Biochemist: An asparagine stands among the isoleucines of a helical face on our target, 4a-hydroxytetrahydrobiopterin dehydratase from Thermoproteaceae.

The target sequence is: MEFKTYMDGINFINELARIAEAEEHHPDIIIVWKHITLRLTTHDEGGITELDIRMANLINELIDKWRDRIEEA

The starting minibinder, 83 residues long, is: MEVRLLRAKSFEEAARRVNAFLRREAGGEMKVSEEDAKDARVTVGNFIVLVELKEDAKGRPLANFTLIDRKSGELMFMLFRLN

Predicted complex (target, then binder):
């Protein structure tokens, strides 16, 4: 996803990082300028855990909060 | 990973567009009515699809679809403002 400004992306990542720390479940985060890529850290068995689903829902809520700061597709 | 911020006139239109993606990428479709969609979880091929109906801060209806590829762990979000 692409944020409208670099700092919007950084601020989003900081809030995501606080959520990840509180949940003790840290997605992979890749930033290239205004482009942010998130990936759940799942290993091996193709199994998505309830922890992964909880994190996906929290990310969804965060994206809705930041919706006006994200470029529309 | 992709986030798509979209608009649809109804939940049915939003679901139809998500199903178009699922038919191409997973060979199937989800069967979810608006009545059941408050907090639904559906499996289609390799995807787990989380469906949520909610409202934004201004009370505008949203239909949010979170697609999780079970093999890779990658996320796709198709988030619809309903109007």
């Amino acid at each position: 996803m692409e944020f409208k400004t670099y700092m919007d992306g950084i601020n989003f990542i900081n809030e995501l990082a606080r959520i990840a720390e509180a949940e003790e479940h840290h997605p992979d985060i890749i930033i290239v300028w205004k482009h942010i890529t998130l990936r759940l850290t799942t290993h091996d068995e193709g199994g998505i855990t309830e922890l992964d689903i909880r994190m996906a829902n929290l990310i969804n809520e965060l994206i809705d909060k930041w919706r006006d700061r994200i470029e529309e597709a | 990973m992709e986030v798509r911020l979209l608009r649809a006139k109804s939940f049915e239109e939003a679901a139809r567009r998500v199903n178009a993606f699922l038919r191409r990428e997973a060979g199937g479709e989800m069967k979810v009515s608006e009545e059941d969609a408050k907090d639904a979880r559906v499996t289609v091929g390799n995807f787990i699809v989380l469906v949520e109906l909610k409202e934004d801060a201004k009370g505008r209806p949203l239909a949010n679809f979170t697609l999780i590829d079970r093999k890779s762990g990658e996320l796709m979000f198709m988030l619809f403002r309903l109007n």

How do they fit together?

Structural biologist: All the structures and binding effects we discuss are computed predictions, not measurements. That asparagine is target N60, and the binder lays a sheet across its helix. Target L40, I48 and I53 lie toward one end of the site, and I63, R67 and I70 toward the other. Each design is compared with the parent sequence, meaning the best one so far.

Biochemist: What happens with L50E in binder strand 3, together with F77L in strand 5?

Structural biologist: The design ranks worse. In the parent sequence, binder L50 rests against target I53, and binder F77 against target I59, N60 and I63. The variant cannot be placed reliably, so its contacts are unknown. A charge beside isoleucine or a smaller side chain at 77 could each cost packing, but the blame cannot be divided. Neither substitution is kept.

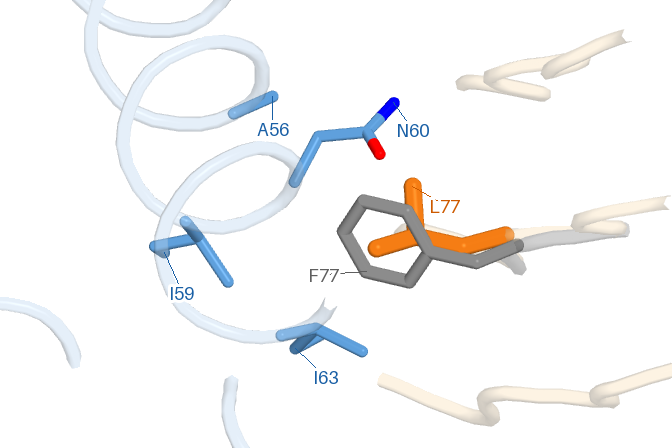
Binder F77L near target A56, I59, N60 and I63, with the old side chain gray, the new one orange and target residues blue. Only one of the repeated predictions is pictured each time, with dashes for its possible hydrogen bonds; the text follows the consensus of the predictions, so the two can differ.

Biochemist: And L5F, in the binder's first strand?

Structural biologist: The predicted effect is positive. Leucine touches target R67 and I70, while phenylalanine also reaches I63, so the larger ring probably fills this patch more fully. Elsewhere, binder M1 gains a backbone hydrogen bond with target M1 and binder I68 meets target L40, although binder L79 loses its contacts with target I63 and R67. L5F enters the parent sequence.

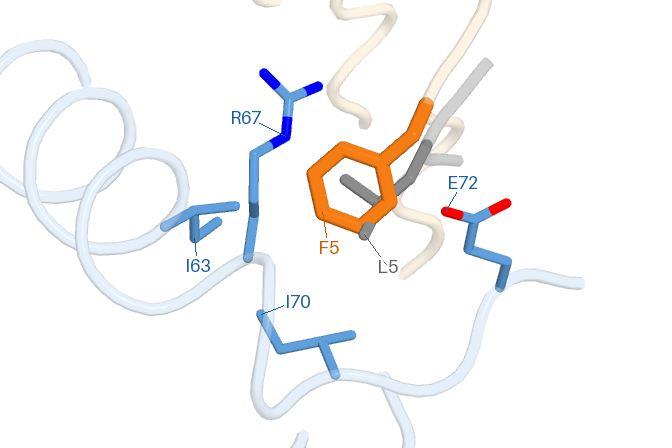
Binder L5F beside target I63, R67, I70 and E72.

Biochemist: What about N64D, in binder strand 4?

Structural biologist: It ranks better and is carried forward. The asparagine hydrogen-bonds to target N60 and to the target's own D64. Aspartate keeps the bond to N60 but puts a negative charge near target D64, and binder T66 loses its hydrogen bond to target N60. Those changes look unfavorable, so the contacts do not explain the gain.

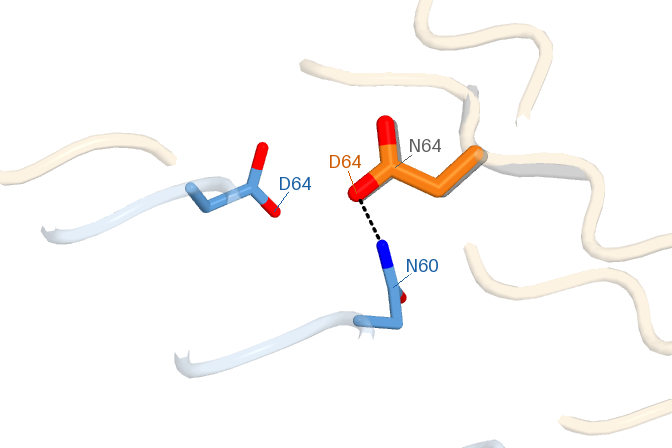
Binder N64D with target N60 and D64.

Biochemist: How does R17E, in the binder's first helix, fare?

Structural biologist: The ranking is essentially unchanged. Neither arginine nor glutamate makes a lasting contact with the target, which is probably why reversing the charge matters so little. The parent sequence stays as it is.

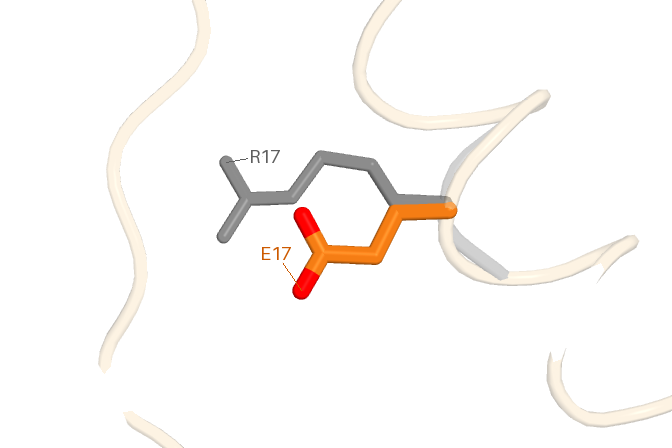
Binder R17E, with no target residue close enough to draw.

Biochemist: And A20E, in the same helix?

Structural biologist: Its predicted effect is neutral. The alanine does not engage the target, and the longer, charged glutamate finds no steady partner there either. It is not adopted.

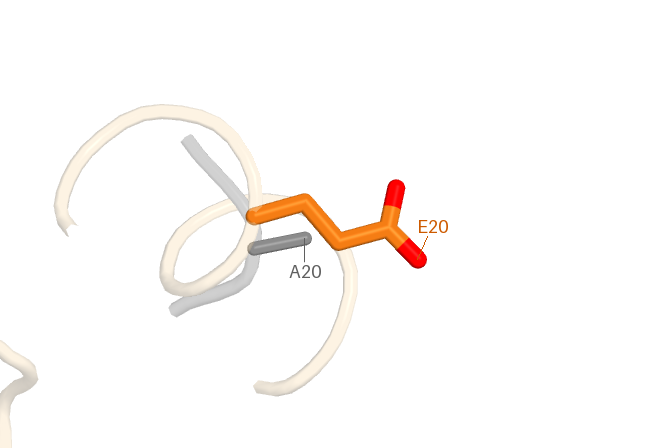
Binder A20E, with no target residue within drawing range.

Biochemist: What does K71Q do in the loop after binder strand 4?

Structural biologist: It ranks about level with the parent sequence. Lysine only grazes target T42, and glutamine does likewise, so the positive charge seems to contribute little. K71 stays.

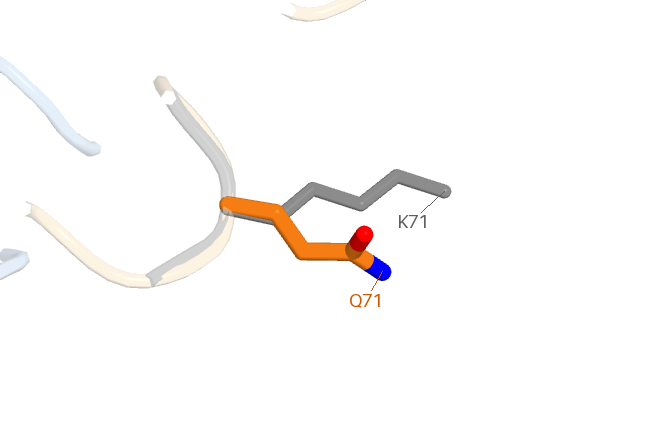
Binder K71Q, with no target residue near enough to be shown.

Biochemist: Back in binder strand 1, what about F5I?

Structural biologist: That ranks far worse. Isoleucine keeps target I70 but gives up the ring's contacts with I63 and R67, instead touching target E72 and making a backbone hydrogen bond with A73. Binder M1 loses its backbone bond to target M1, and binder I68 parts from target L40. Target R67 picks up packing from binder L62 and a salt bridge from binder D64, but these apparently cannot compensate. A short, branched side chain may simply be unable to cover the same patch, and F5 is retained.

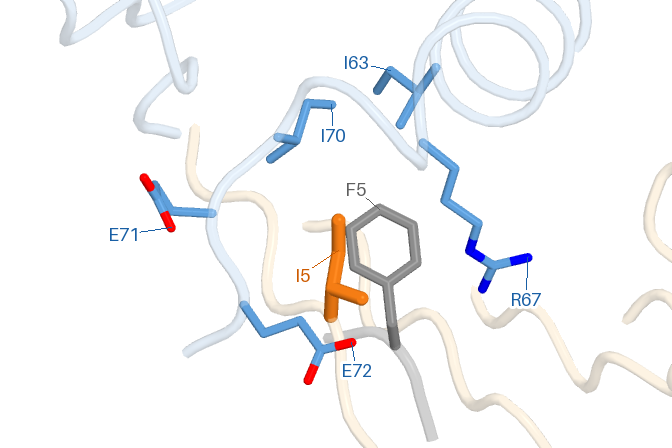
Binder F5I among target I63, R67, I70, E71 and E72.

Biochemist: How does the binder respond to D64Y?

Structural biologist: There is no appreciable change in rank. Tyrosine trades aspartate's hydrogen bond to target N60 for bonds to target D64 and R67, and lies against that D64. The like-charge pairing disappears, and binder T66 regains its bond to target N60. It looks tidier, yet brings no predicted advantage, so the aspartate remains. Very different side chains can evidently serve here.

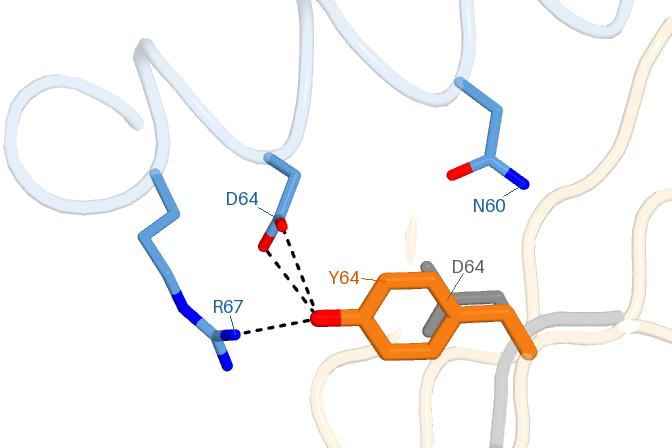
Binder D64Y with target N60, D64 and R67.

Biochemist: And F5L, restoring the binder's original leucine?

Structural biologist: The predicted effect is strongly negative. Leucine contacts target R67, I70 and E72 but misses I63. Binder L79 recovers its contacts with target I63 and R67, and binder I68 shifts from target L40 to I53, while the backbone bond between the two chains' M1 residues goes. Both leucine and isoleucine fall short of target I63, which suggests that the ring's reach matters beyond hydrophobicity alone. The parent sequence keeps F5.

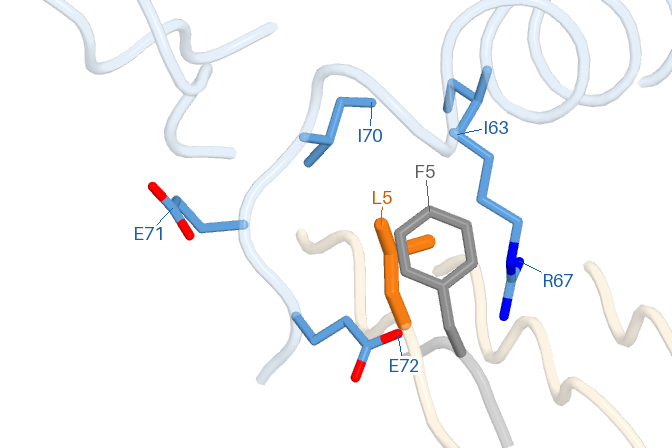
Binder F5L next to target I63, R67, I70, E71 and E72.

Biochemist: What comes of S72T, in the binder loop before strand 5?

Structural biologist: It ranks much the same. Serine and threonine both just brush target R39, L40 and T42, so the added methyl group seems to find nothing to fill. A salt bridge between binder E74 and target R39 is lost without evident cost. The substitution is not taken up.

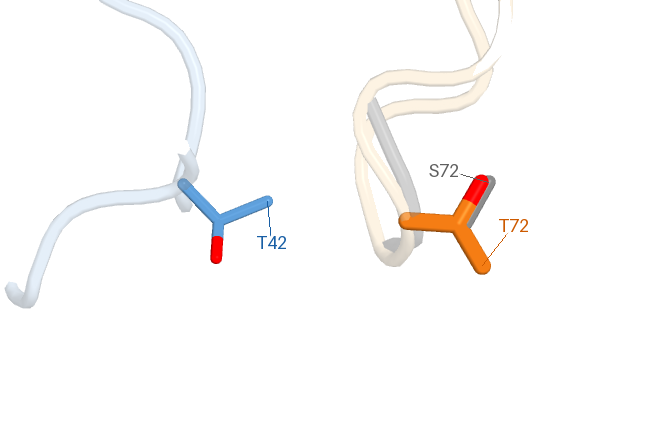
Binder S72T near target T42.

Biochemist: What about I48Q, in binder strand 3?

Structural biologist: The design ranks far worse. Binder I48 nestles against the target's own I48, a loop residue that glutamine hardly reaches. Binder D64 also loses its hydrogen bond to target N60, and binder E74 its salt bridge to target R39. The likely lesson is that a polar amide is a poor replacement where two hydrocarbon side chains meet. Isoleucine stays.

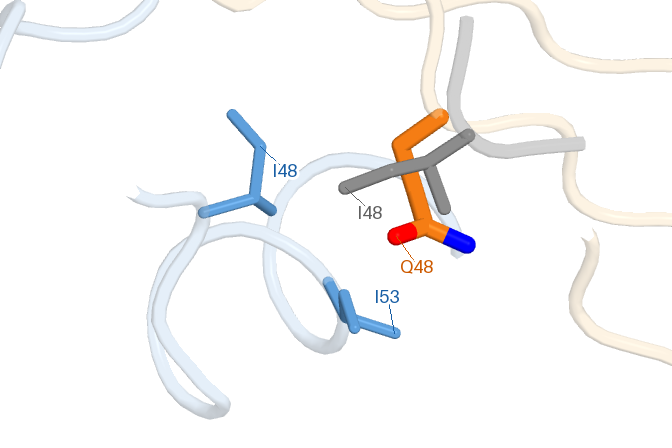
Binder I48Q facing target I48 and I53.

Biochemist: And R41E, in binder strand 2?

Structural biologist: The predicted effect is negligible. Arginine forms a salt bridge with target E50 and leans on target I53, whereas glutamate loses the bridge and only skims I53. The contacts alone would suggest a penalty. Perhaps water competes well for this ion pair, leaving it little net value. R41 remains in the parent sequence.

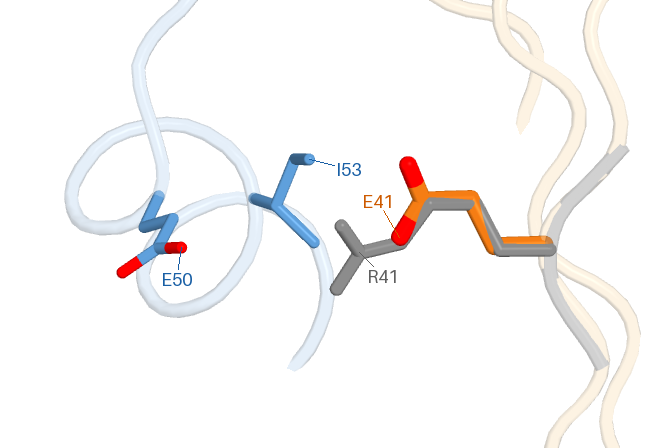
Binder R41E with target E50 and I53.

Biochemist: How do I68Y and D69N do together, in binder strand 4?

Structural biologist: Their predicted effect is negative. Binder I68 sits among target L40, I48 and A56. Tyrosine keeps L40 and I48, exchanges A56 for D52, and hydrogen-bonds to the backbone of target T41. At binder position 69, aspartate's faint touch on target I48 gives way to no stable contact. Tyrosine may be too bulky or polar for that hydrophobic spot, but neither substitution is seen alone, so the cause is uncertain. Both are dropped.

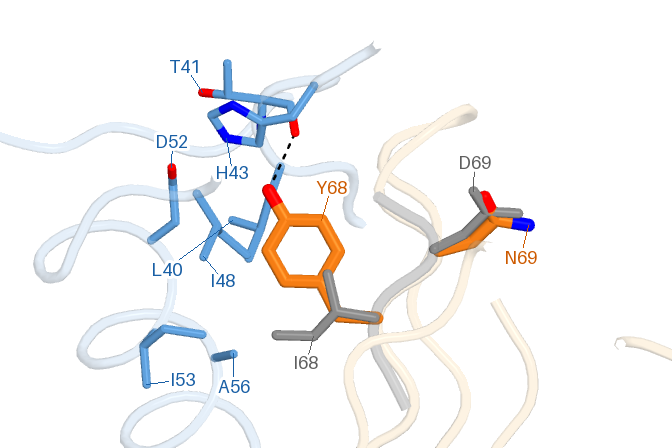
Binder I68Y and D69N with target L40, T41, H43, I48, D52, I53 and A56.

Biochemist: What of T66M, on the same strand?

Structural biologist: It has a large negative predicted effect. Threonine makes only glancing contact with target A56 and N60, while methionine presses against N60. Binder M1 loses target T37, and binder D64 is no longer close to target D64. My inference is that the long side chain crowds the helix and disturbs how the sheet sits, so a light contact need not mean spare room. T66 is kept.

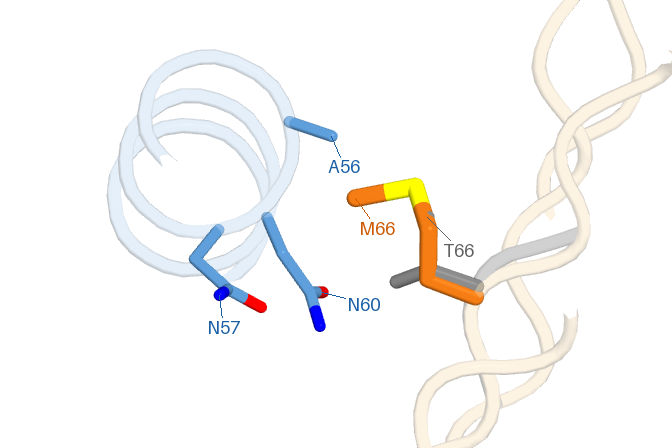
Binder T66M opposite target A56, N57 and N60.

Biochemist: And F77K, in binder strand 5?

Structural biologist: This ranks far worse than the parent sequence. Phenylalanine covers target I59, N60 and I63. Lysine still touches N60 and I63, adding a hydrogen bond to N60 and a salt bridge to target D64, but leaves I59 to binder L75. Binder M1 loses its packing with target M1 and T37, and binder E74 its bridge to target R39. The new polar bonds probably cannot repay the cost of replacing a ring with a charge on a largely hydrophobic surface. F77 stays.

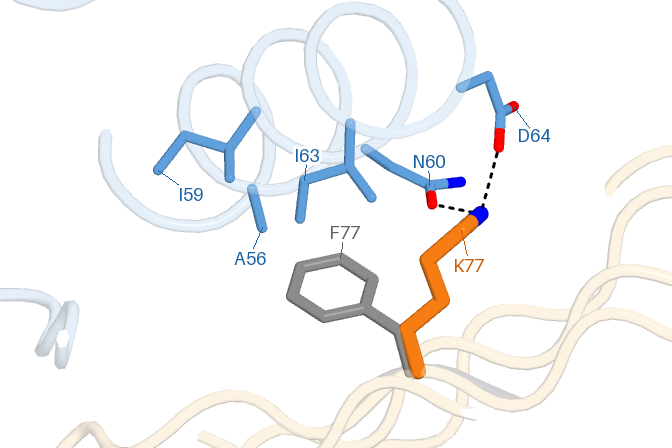
Binder F77K beside target A56, I59, N60, I63 and D64.

Biochemist: What happens when R17E in the binder's helix is paired with E52R in strand 3?

Structural biologist: The pair ranks better, and both join the parent sequence. Binder E52 lies near target E61, negative against negative, and arginine turns that into a salt bridge. Binder position 17 still has no steady target contact, and since R17E alone is neutral, E52R probably supplies the gain. It comes despite losing the backbone bond between the M1 residues and the bridge from binder E74 to target R39.

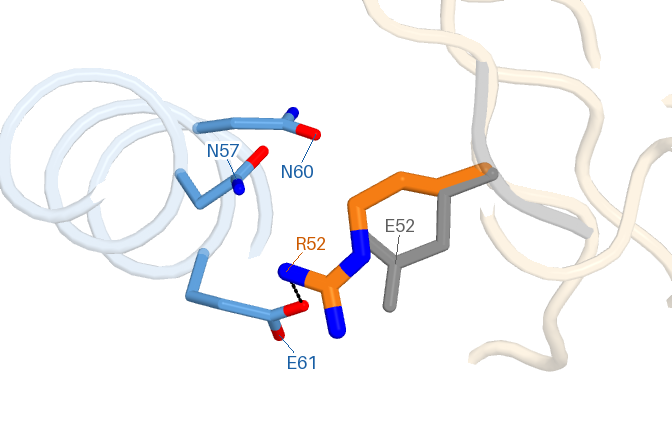
Binder E52R with target N57, N60 and E61.

Biochemist: Which design is best overall?

Structural biologist: The one carrying L5F, R17E, E52R and N64D. It ranks far better than the start, and its interface is predicted with confidence.

Its sequence is: MEVRFLRAKSFEEAAREVNAFLRREAGGEMKVSEEDAKDARVTVGNFIVLVRLKEDAKGRPLADFTLIDRKSGELMFMLFRLN

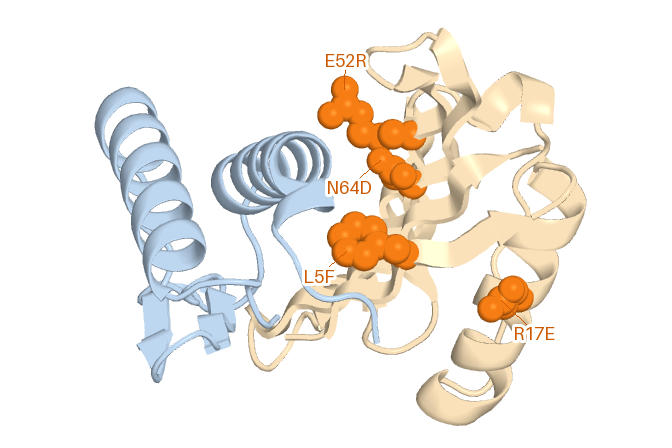
The whole final complex, with the target pale blue, the binder pale orange and side chains that differ from the start as orange spheres.

Biochemist: So what does this target want from a binder?

Structural biologist: The predictions favor a sheet with well-fitted hydrophobic side chains. That means phenylalanine at binder position 5, spanning target I63, R67 and I70, and at 77, covering target I59, N60 and I63. At the other end they favor binder I48 against target I48. Binder L50 and I68 also look worth keeping, although that evidence comes from paired substitutions.

Among polar positions, they favor arginine at binder 52 opposite target E61, and compact threonine at 66. Binder K54 and D64 hydrogen-bond to target N60, though tyrosine does about as well at 64. The substitutions at binder 17, 20, 41, 71 and 72 make little difference alone. For predicted binding, avoid leucine or isoleucine at binder 5, a polar amide at 48, a long side chain at 66 and a positive charge at 77, even when it offers a new salt bridge.